# Side-chain changes in a nanobody against a Bacteriovoracales M48 peptidase domain

A helical glutamate, met by arginines from the starting nanobody, marked the site on the target, a peptidase M48 domain-containing protein from Bacteriovoracales. All structures and outcomes described here came from structure prediction, and binding was never measured.

Target sequence: MINAIKKTFTKNTEEQNLPLVDFSDPAHHWIVSNPHIFRFFQDILGQLDEEECESLASYGQLVFLESQGMYSSVIPSHGDKTFVLIYPQLLKLIRSADNEMAQAVIFHELGHLYYRHFTMRSQIGEMTKQIEADEFSIRHGHALGLFNFLKGMPITTEVSQRLEMIRLRT

Starting nanobody: QVQLVESGGGLVQAGDSLRLSCAASGRTESIVAMGWFRQAPGKERERVASIRNIGNIPDYADSVKGRFTISRDNAKRTLYLQMNTLKPEDTAVYYCAARDFSAKRYWGQGTQVTVSS

Modelled complex:
């Protein structure tokens, strides 16, 4: 039963009124003030299909913040926002003329959200989570960027296995 | 800041064709995807067809593949849906939709398509 304030099609109204990423948010000034970085994030969002946008929007709005760390981290849904932290080494990749590796890494992080790796359902092993997140990057055409990114990391069992999985898919 | 106005709906018989149009206005340079959705009485709104700027490859719901064709005329800022071999189950309000680079979605007012048997 729906009252007079809520329309039968509340779902559609909410979709029309809320962007996945609010570029007018002051937290995004570091993006909007730099045309190259702004274009990078616009390109990321333009690669998502309708189902992917809806799936990610279930975490509220995505907020991309500069912070300190190695590459990136995700702070899943806390209230109506989910934070993707961008660290200096990833920001350096974003700024480069060829930012394909940066796109691959961002799609990997979005893959963790898309496949619900931060919920009860995600009691699966860490290696499986990494492979699933890699799949999200690969299906958006970033297999080569992801492969090149991983080649630059210290060799571990995880990195070796992820590199092999990418190779088999290409 | 994007307005969408659908036209071309109406009452037709099974087997007929219709062409829907969607005129886009406002800040259309920010749009990265457009599509058609439909909603039959008592049902959830469902995607019919969509097209993204990147790749520019149409994507169709299984129920309309081979019968419907989405296209756009960028010069006229108009999206089209050619609906051939219409069936009674295609009866719905058809909505034009657009998505901008922030993944915000915009909807038209809808146009009724009724297919009688």
């Amino acid at each position: 039963m729906i009252n007079a304030i809520k329309k039968t099609f509340t779902k559609n109204t909410e979709e029309q009124n809320l962007p996945l990423v609010d570029f007018s948010d002051p937290a995004h000034h570091w993006i909007v003030s730099n045309p190259h970085i702004f274009r990078f994030f616009q390109d990321i969002l333009g690669q998502l299909d309708e189902e992917e946008c809806e799936s990610l929007a279930s975490y509220g709005q995505l907020v991309f913040l500069e912070s300190q760390g190695m590459y990136s981290s995700v702070i899943p849904s806390h209230g109506d926002k989910t934070f993707v932290l961008i660290y200096p080494q990833l920001l350096k990749l974003i700024r480069s003329a060829d930012n394909e590796m940066a796109q691959a890494v961002i799609f990997h992080e979005l893959g963790h959200l898309y496949y619900r790796h931060f919920t009860m359902r995600s009691q699966i092993g860490e290696m499986t989570k990494q492979i699933e997140a890699d799949e999200f990057s690969i299906r958006h055409g970033h297999a080569l960027g992801l492969f090149n990114f991983l080649k630059g990391m210290p060799i571990t069992t995880e990195v070796s296995q992820r590199l092999e999985m990418i190779r088999l898919r290409t | 800041q994007v307005q969408l106005v659908e036209s071309g709906g109406g009452l037709v018989q099974a087997g007929d064709s219709l062409r829907l149009s969607c005129a886009a206005s406002g800040r259309t340079e920010s749009i990265v995807a457009m599509g058609w959705f439909r909603q039959a009485p008592g049902k959830e709104r469902e995607r019919v067809a969509s097209i993204r700027n990147i790749g520019n490859i149409p994507d169709y719901a299984d129920s309309v593949k081979g019968r419907f064709t989405i296209s756009r005329d960028n010069a006229k800022r108009t999206l089209y849906l050619q609906m051939n071999t219409l069936k009674p189950e295609d009866t719905a309000v058809y909505y034009c939709a657009a998505r901008d680079f922030s993944a915000k979605r915009y909807w038209g007012q809808g146009t009724q398509v009724t297919v009688s048997s």

Residues were numbered sequentially along each chain, without an antibody scheme. That glutamate, target Glu50, formed salt bridges with Arg99 and Arg105 in the binder's CDR3 loop. In the same loop, Phe101 lay against target Phe23, Phe38 and Gln42, and Ser102 paired with the backbone of target Leu20 and Val21. CDR1 and CDR2 met the target between Gly46 and Asp49.

## 1. Binder positions 33, 102 and 105

Phenylalanine in place of Ala33, leucine in place of Ser102 and phenylalanine in place of Arg105 gave a large predicted loss. Ala33 in CDR1 had only grazed target Glu50, whereas Ser102 had made backbone hydrogen bonds and Arg105 had paired with target Glu50 and Glu54. The variant could not be placed reliably on the target. Added bulk or lost charge may have been responsible, but no change was isolated.

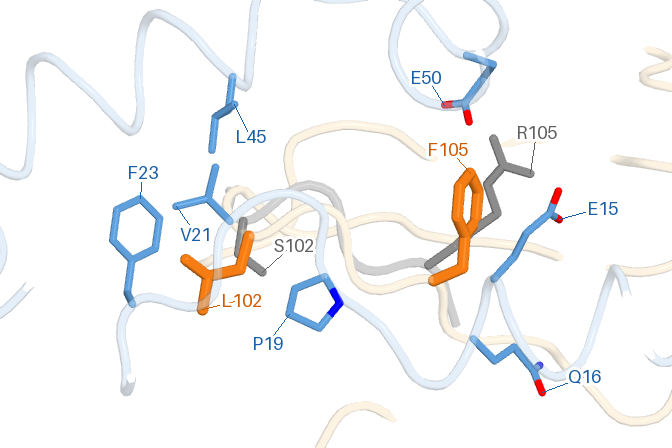
Leucine 102 and phenylalanine 105 laid onto the earlier pose near target Val21, Phe23 and Glu50, with old side chains gray, new ones orange and target residues blue. Dashes in these pictures mark polar contacts in a single prediction; the text goes by what most predictions agree on, which may be fewer bonds.

## 2. Binder position 52

Lysine in place of Arg52 was predicted to be helpful, and this variant became the best design so far. Both side chains hydrogen-bonded from CDR2 to the backbone of target Gln47, but lysine rested against Gln47 itself, whereas arginine had rested against Asp49. The slimmer cation may have fitted this version of the loop better.

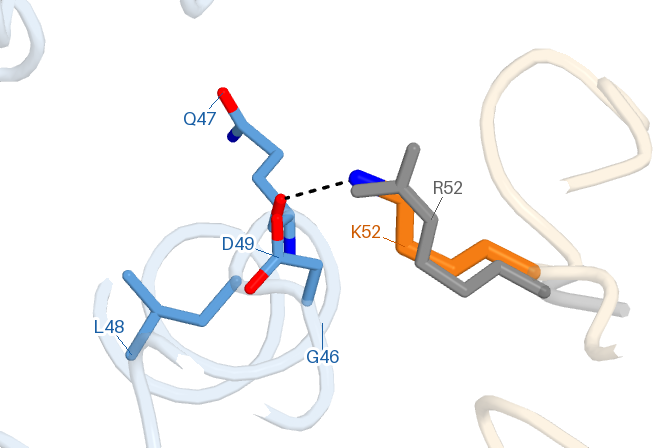
Lysine in place of Arg52, beside target Gln47 and Asp49.

## 3. Binder positions 32, 103 and 105

A variant with isoleucine in place of Val32, leucine in place of Ala103 and glutamate in place of Arg105 came out far behind in the prediction. Val32 had touched target Gly46, and Ala103 target Leu20; afterwards, no dependable arrangement of the complex emerged. Glutamate at 105 would have faced the acidic target residues Glu50 and Glu54, making repulsion plausible, although the enlarged aliphatic side chains could also have contributed.

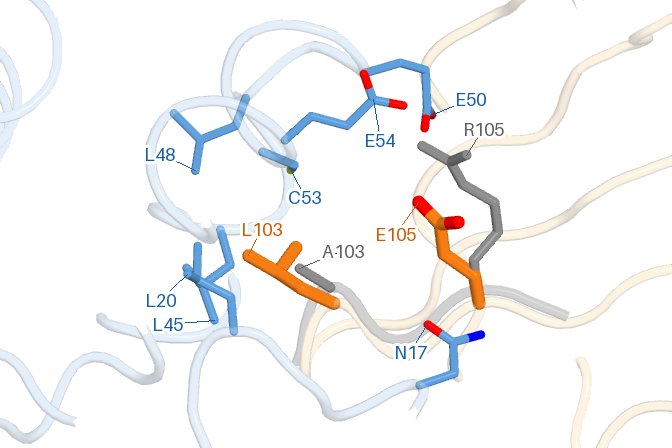
Glutamate 105 and leucine 103 laid onto the earlier pose near target Leu20, Glu50 and Glu54.

## 4. Binder positions 32, 52 and 54

Asparagine in place of Val32, arginine in place of Lys52 and lysine in place of Ile54 were together predicted to be very harmful. Arg52 kept the hydrogen bond to target Gln47, but Asn32 hardly reached target Gly46, and Lys54 lost isoleucine's contact with both. Binder Phe101 also came away from target Phe23 and Phe38. This suggested that disturbing the nonpolar contacts near Gly46 had shifted the wider interface.

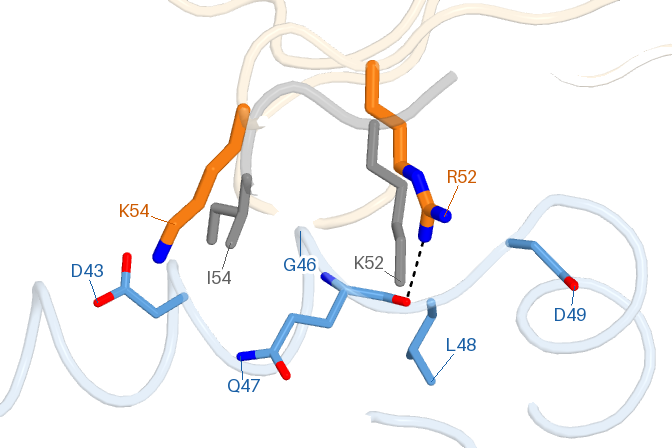
Arginine in place of Lys52 and lysine in place of Ile54, near target Gly46, Gln47 and Asp49.

## 5. Binder position 101

Tyrosine in place of Phe101 brought a predicted gain and was carried forward with Lys52. The new ring lay against the same target residues, Phe23, Phe38 and Gln42. Its hydroxyl may have suited the partly polar edge of this aromatic patch, but no new hydrogen bond appeared to account for the gain.

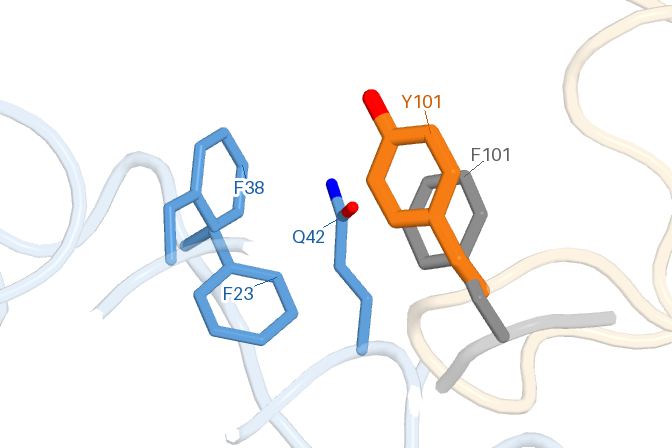
Tyrosine in place of Phe101, with target Phe23, Phe38 and Gln42.

## 6. Binder positions 33, 99 and 101

Combining lysine in place of Ala33, tryptophan in place of Arg99 and phenylalanine in place of Tyr101 produced a large predicted loss. The binder's position became uncertain. Arg99 had hydrogen-bonded to the backbone of target Leu45 and Leu48, touched Cys53 and formed a salt bridge with Glu50. A rigid, neutral indole was unlikely to reproduce this network, though the variant also undid the tyrosine gain and lengthened residue 33.

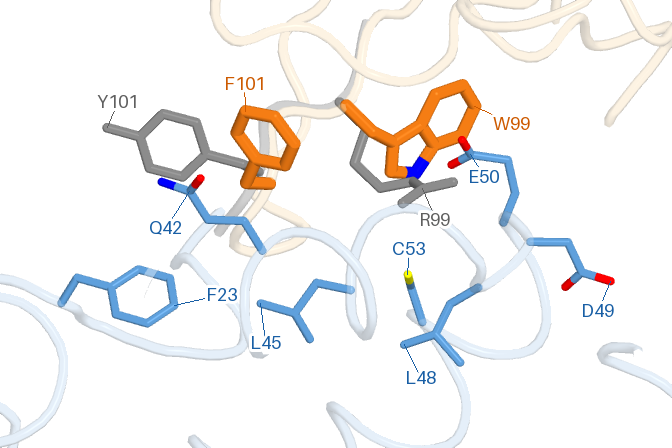
Phenylalanine 101 and tryptophan 99 laid onto the earlier pose near target Phe23, Leu48 and Glu50.

## 7. Binder position 58

Threonine in place of Pro58 came out behind in the prediction and was not kept. Neither residue made a lasting target contact from this CDR2 position. Binder Asp59 was no longer close to target Asp49, but separating like charges would ordinarily help, so the contacts did not explain the loss.

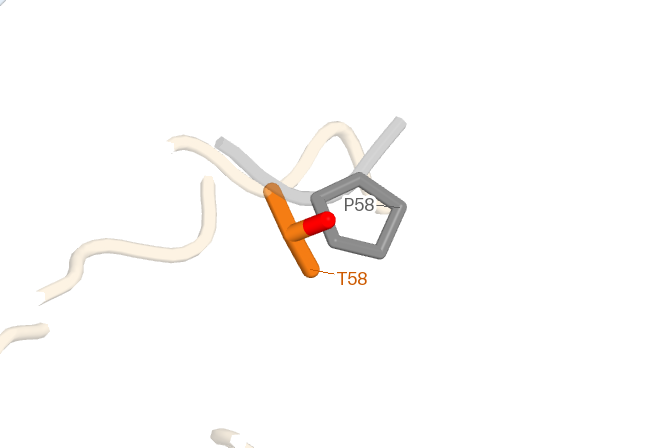
Threonine in place of Pro58, with no target residue near enough to draw.

## 8. Binder position 56

Glycine in place of Asn56 was predicted to be harmful. Neither residue engaged the target consistently, yet nearby binder Ile54 lost its contact with target Gly46 and Gln47. Glycine allows more backbone freedom and may have loosened the part of CDR2 that held Ile54 in position.

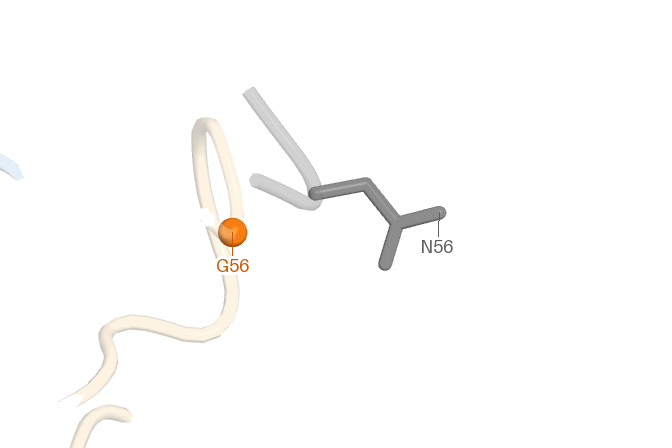
Glycine in place of Asn56, with no target residue within drawing range.

## 9. Binder position 101

With isoleucine in place of Tyr101, the variant fell far behind in the prediction. Tyrosine had covered target Phe23, Phe38 and Gln42, and without it the complex had no well-defined geometry. Since phenylalanine had also held these contacts, the patch appeared to need a broad, flat ring, which a branched hydrophobic side chain could not supply.

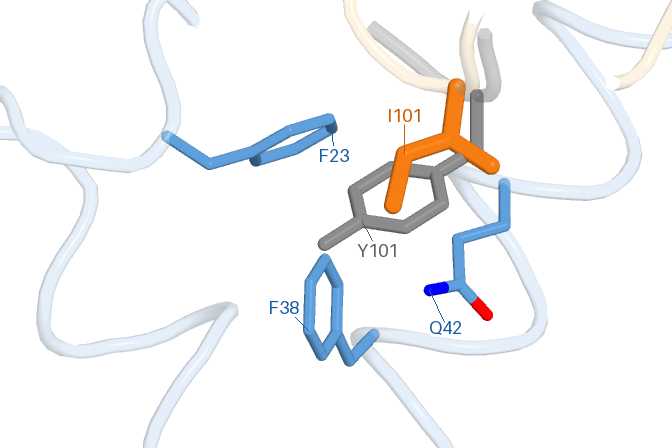
Isoleucine in place of Tyr101, with target Phe23, Phe38 and Gln42.

## 10. Binder positions 101, 102 and 105

Histidine in place of Tyr101, lysine in place of Ser102 and tyrosine in place of Arg105 led to a large predicted loss. The changes put a smaller, more polar ring at the aromatic patch, lengthened the residue paired with the target backbone and removed the charge that had engaged target Glu54. No reliable placement resulted, and their effects could not be separated.

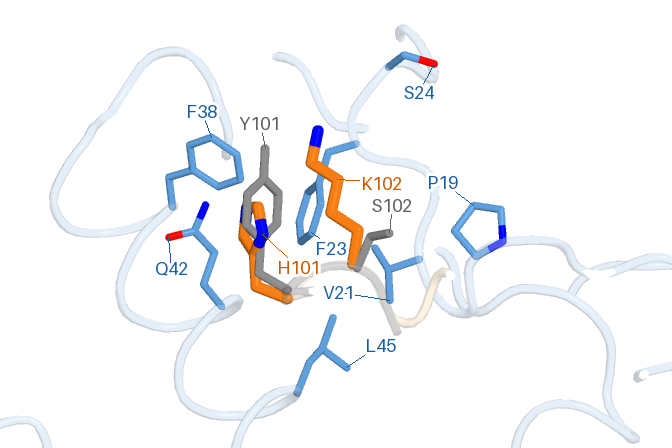
Histidine 101 and lysine 102 laid onto the earlier pose near target Val21, Phe23 and Phe38.

## 11. Binder position 102

Arginine in place of Ser102 was predicted to be very harmful. Serine had sat against target Phe23 while its backbone bonded to Leu20 and Val21, and the variant found no convincing fit. Such pairing draws the main chains close together, which probably left too little room for a long, charged side chain. The earlier variants with leucine and lysine here were consistent with that reading.

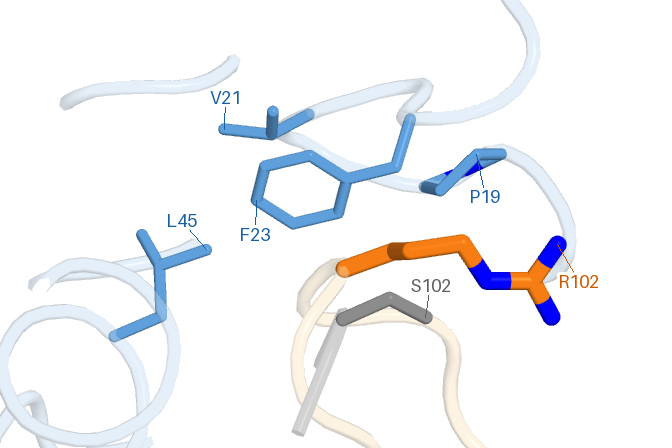
Arginine in place of Ser102, near target Pro19, Val21 and Phe23.

## 12. Binder positions 52, 53 and 58

Arginine in place of Lys52, phenylalanine in place of Asn53 and threonine in place of Pro58 came out ahead in the prediction, and all joined Tyr101 in the best design so far. Arg52 retained the hydrogen bond and contact with target Gln47 and also reached Asp49. Positions 53 and 58 had no stable target contact before or after. Binder Ile54 gained a contact with target Asp43, while Arg47 in the binder's framework lost its contact with target Glu50.

CDR2 may have settled differently, but no single change could be credited. Arginine at 52 and threonine at 58 had each been less favorable when compared alone, suggesting that their effects depended on, or were outweighed by, the accompanying changes.

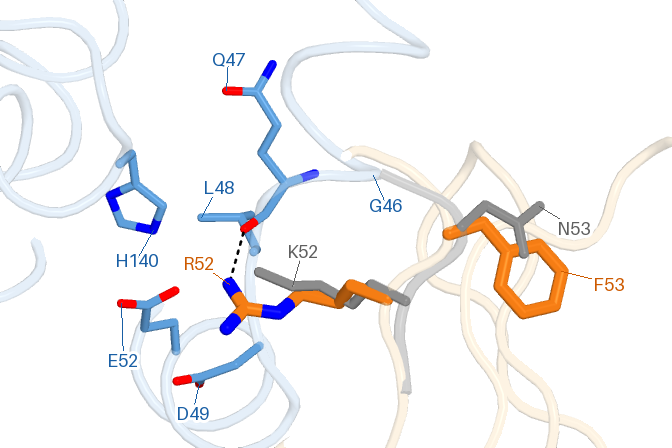
Arginine in place of Lys52 and phenylalanine in place of Asn53, with target Gln47, Asp49 and His140.

## 13. Binder position 99

Serine in place of Arg99 caused a large predicted loss. The model no longer settled on a clear complex. Serine was uncharged and presumably too short to span the backbone of target Leu45 and Leu48 and the side chain of Glu50, as arginine had.

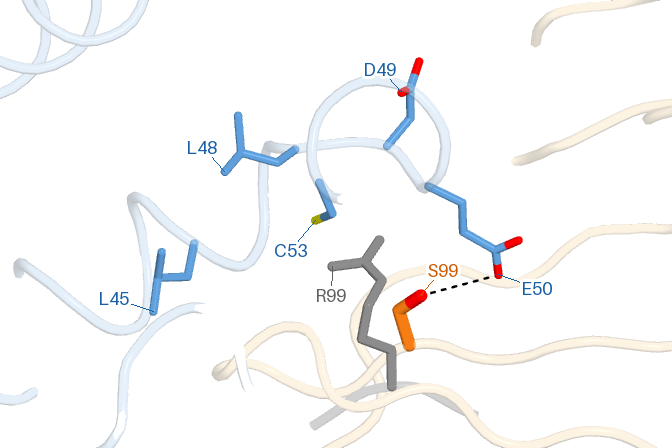
Serine in place of Arg99, near target Leu45, Leu48 and Glu50.

## 14. Binder positions 54, 101 and 102

Lysine in place of Ile54, glycine in place of Tyr101 and threonine in place of Ser102 were predicted to be strongly harmful together. Ile54 had lain along target Asp43, Gly46 and Gln47, Tyr101 had covered the aromatic patch, and Ser102 had paired with the target backbone. The variant's placement was unreliable. Removing the ring could have been enough, so whether threonine alone would fit remained open.

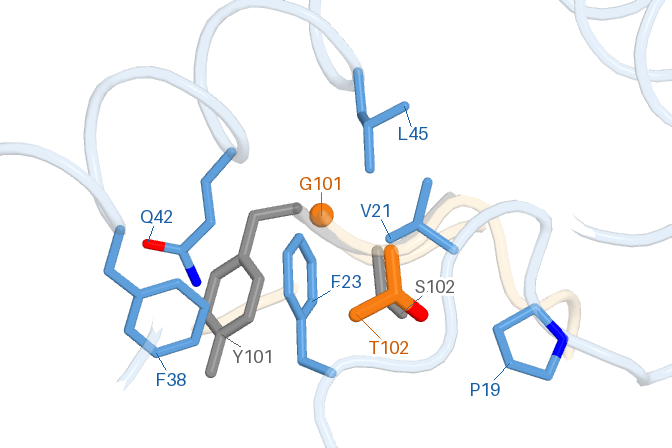
Threonine 102 and glycine 101 laid onto the earlier pose near target Val21, Phe23 and Phe38.

## 15. Binder position 99

Tyrosine in place of Arg99 came out far behind in the prediction. No trustworthy interface replaced arginine's network with target Leu45, Leu48, Glu50 and Cys53. Tyrosine offered length and a hydrogen-bond donor, but its stiff, neutral ring apparently suited this cluster of backbone oxygens and a carboxylate poorly.

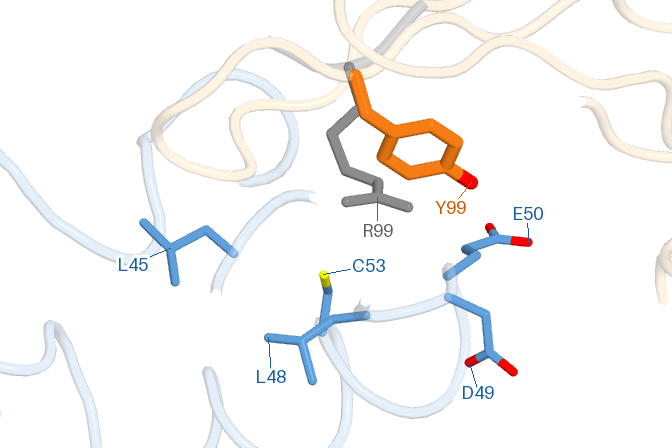
Tyrosine in place of Arg99, near target Leu48, Glu50 and Cys53.

## 16. Binder position 99

Lysine in place of Arg99 resulted in a large predicted loss. Although the positive charge was preserved, the binder's position was again poorly defined. Arginine's flat guanidinium group spreads its hydrogen-bond donors over a wider span than lysine's amine. That geometry probably let it engage the backbone of target Leu45 and Leu48 together with Glu50.

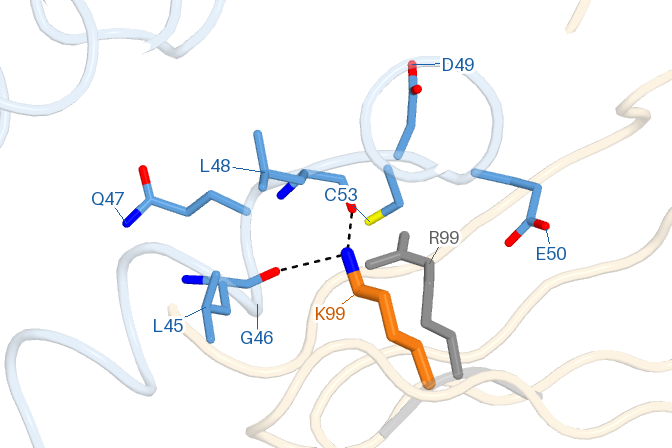
Lysine in place of Arg99, near target Leu45, Leu48 and Glu50.

## The resulting design and the preferences of the site

Variant 12 was the best overall and came out far ahead of the starting nanobody in the prediction, with a confidently modelled interface. It carried phenylalanine in place of Asn53, threonine in place of Pro58 and tyrosine in place of Phe101, position 52 having returned to arginine.

Final sequence: QVQLVESGGGLVQAGDSLRLSCAASGRTESIVAMGWFRQAPGKERERVASIRFIGNITDYADSVKGRFTISRDNAKRTLYLQMNTLKPEDTAVYYCAARDYSAKRYWGQGTQVTVSS

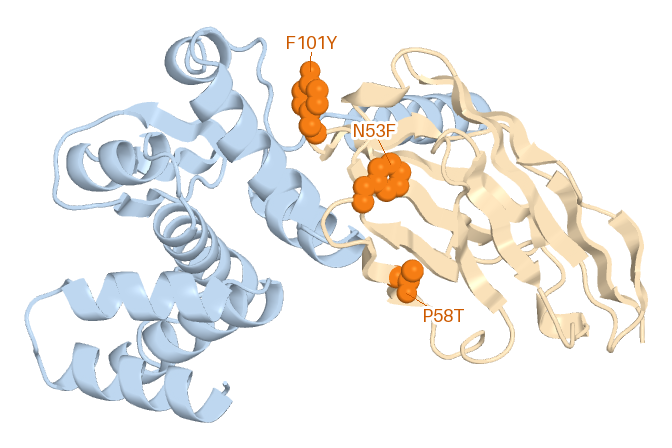
The whole final complex, with the target pale blue, the binder pale orange and side chains that differ from the start as orange spheres.

The predictions favored an interface carried by CDR3. Position 99 called for arginine against target Glu50 and the nearby backbone, position 101 for an aromatic ring against target Phe23 and Phe38, preferably tyrosine, and position 102 for a small serine beside target Leu20 and Val21. Arg105 complemented the target's acidic helix, and Val32 and Ile54 supplied nonpolar contact near target Gly46, though these binder residues were only changed in combinations. At position 52, either arginine or lysine could bond to the backbone of target Gln47.

The predictions disfavored replacing Arg99, even with lysine, removing the ring at 101 and placing a long side chain at 102. They also argued against treating CDR2 residues without target contacts as free to vary: glycine at 56 and threonine at 58 each gave a predicted loss alone, and the threonine was favored only alongside Arg52 and Phe53.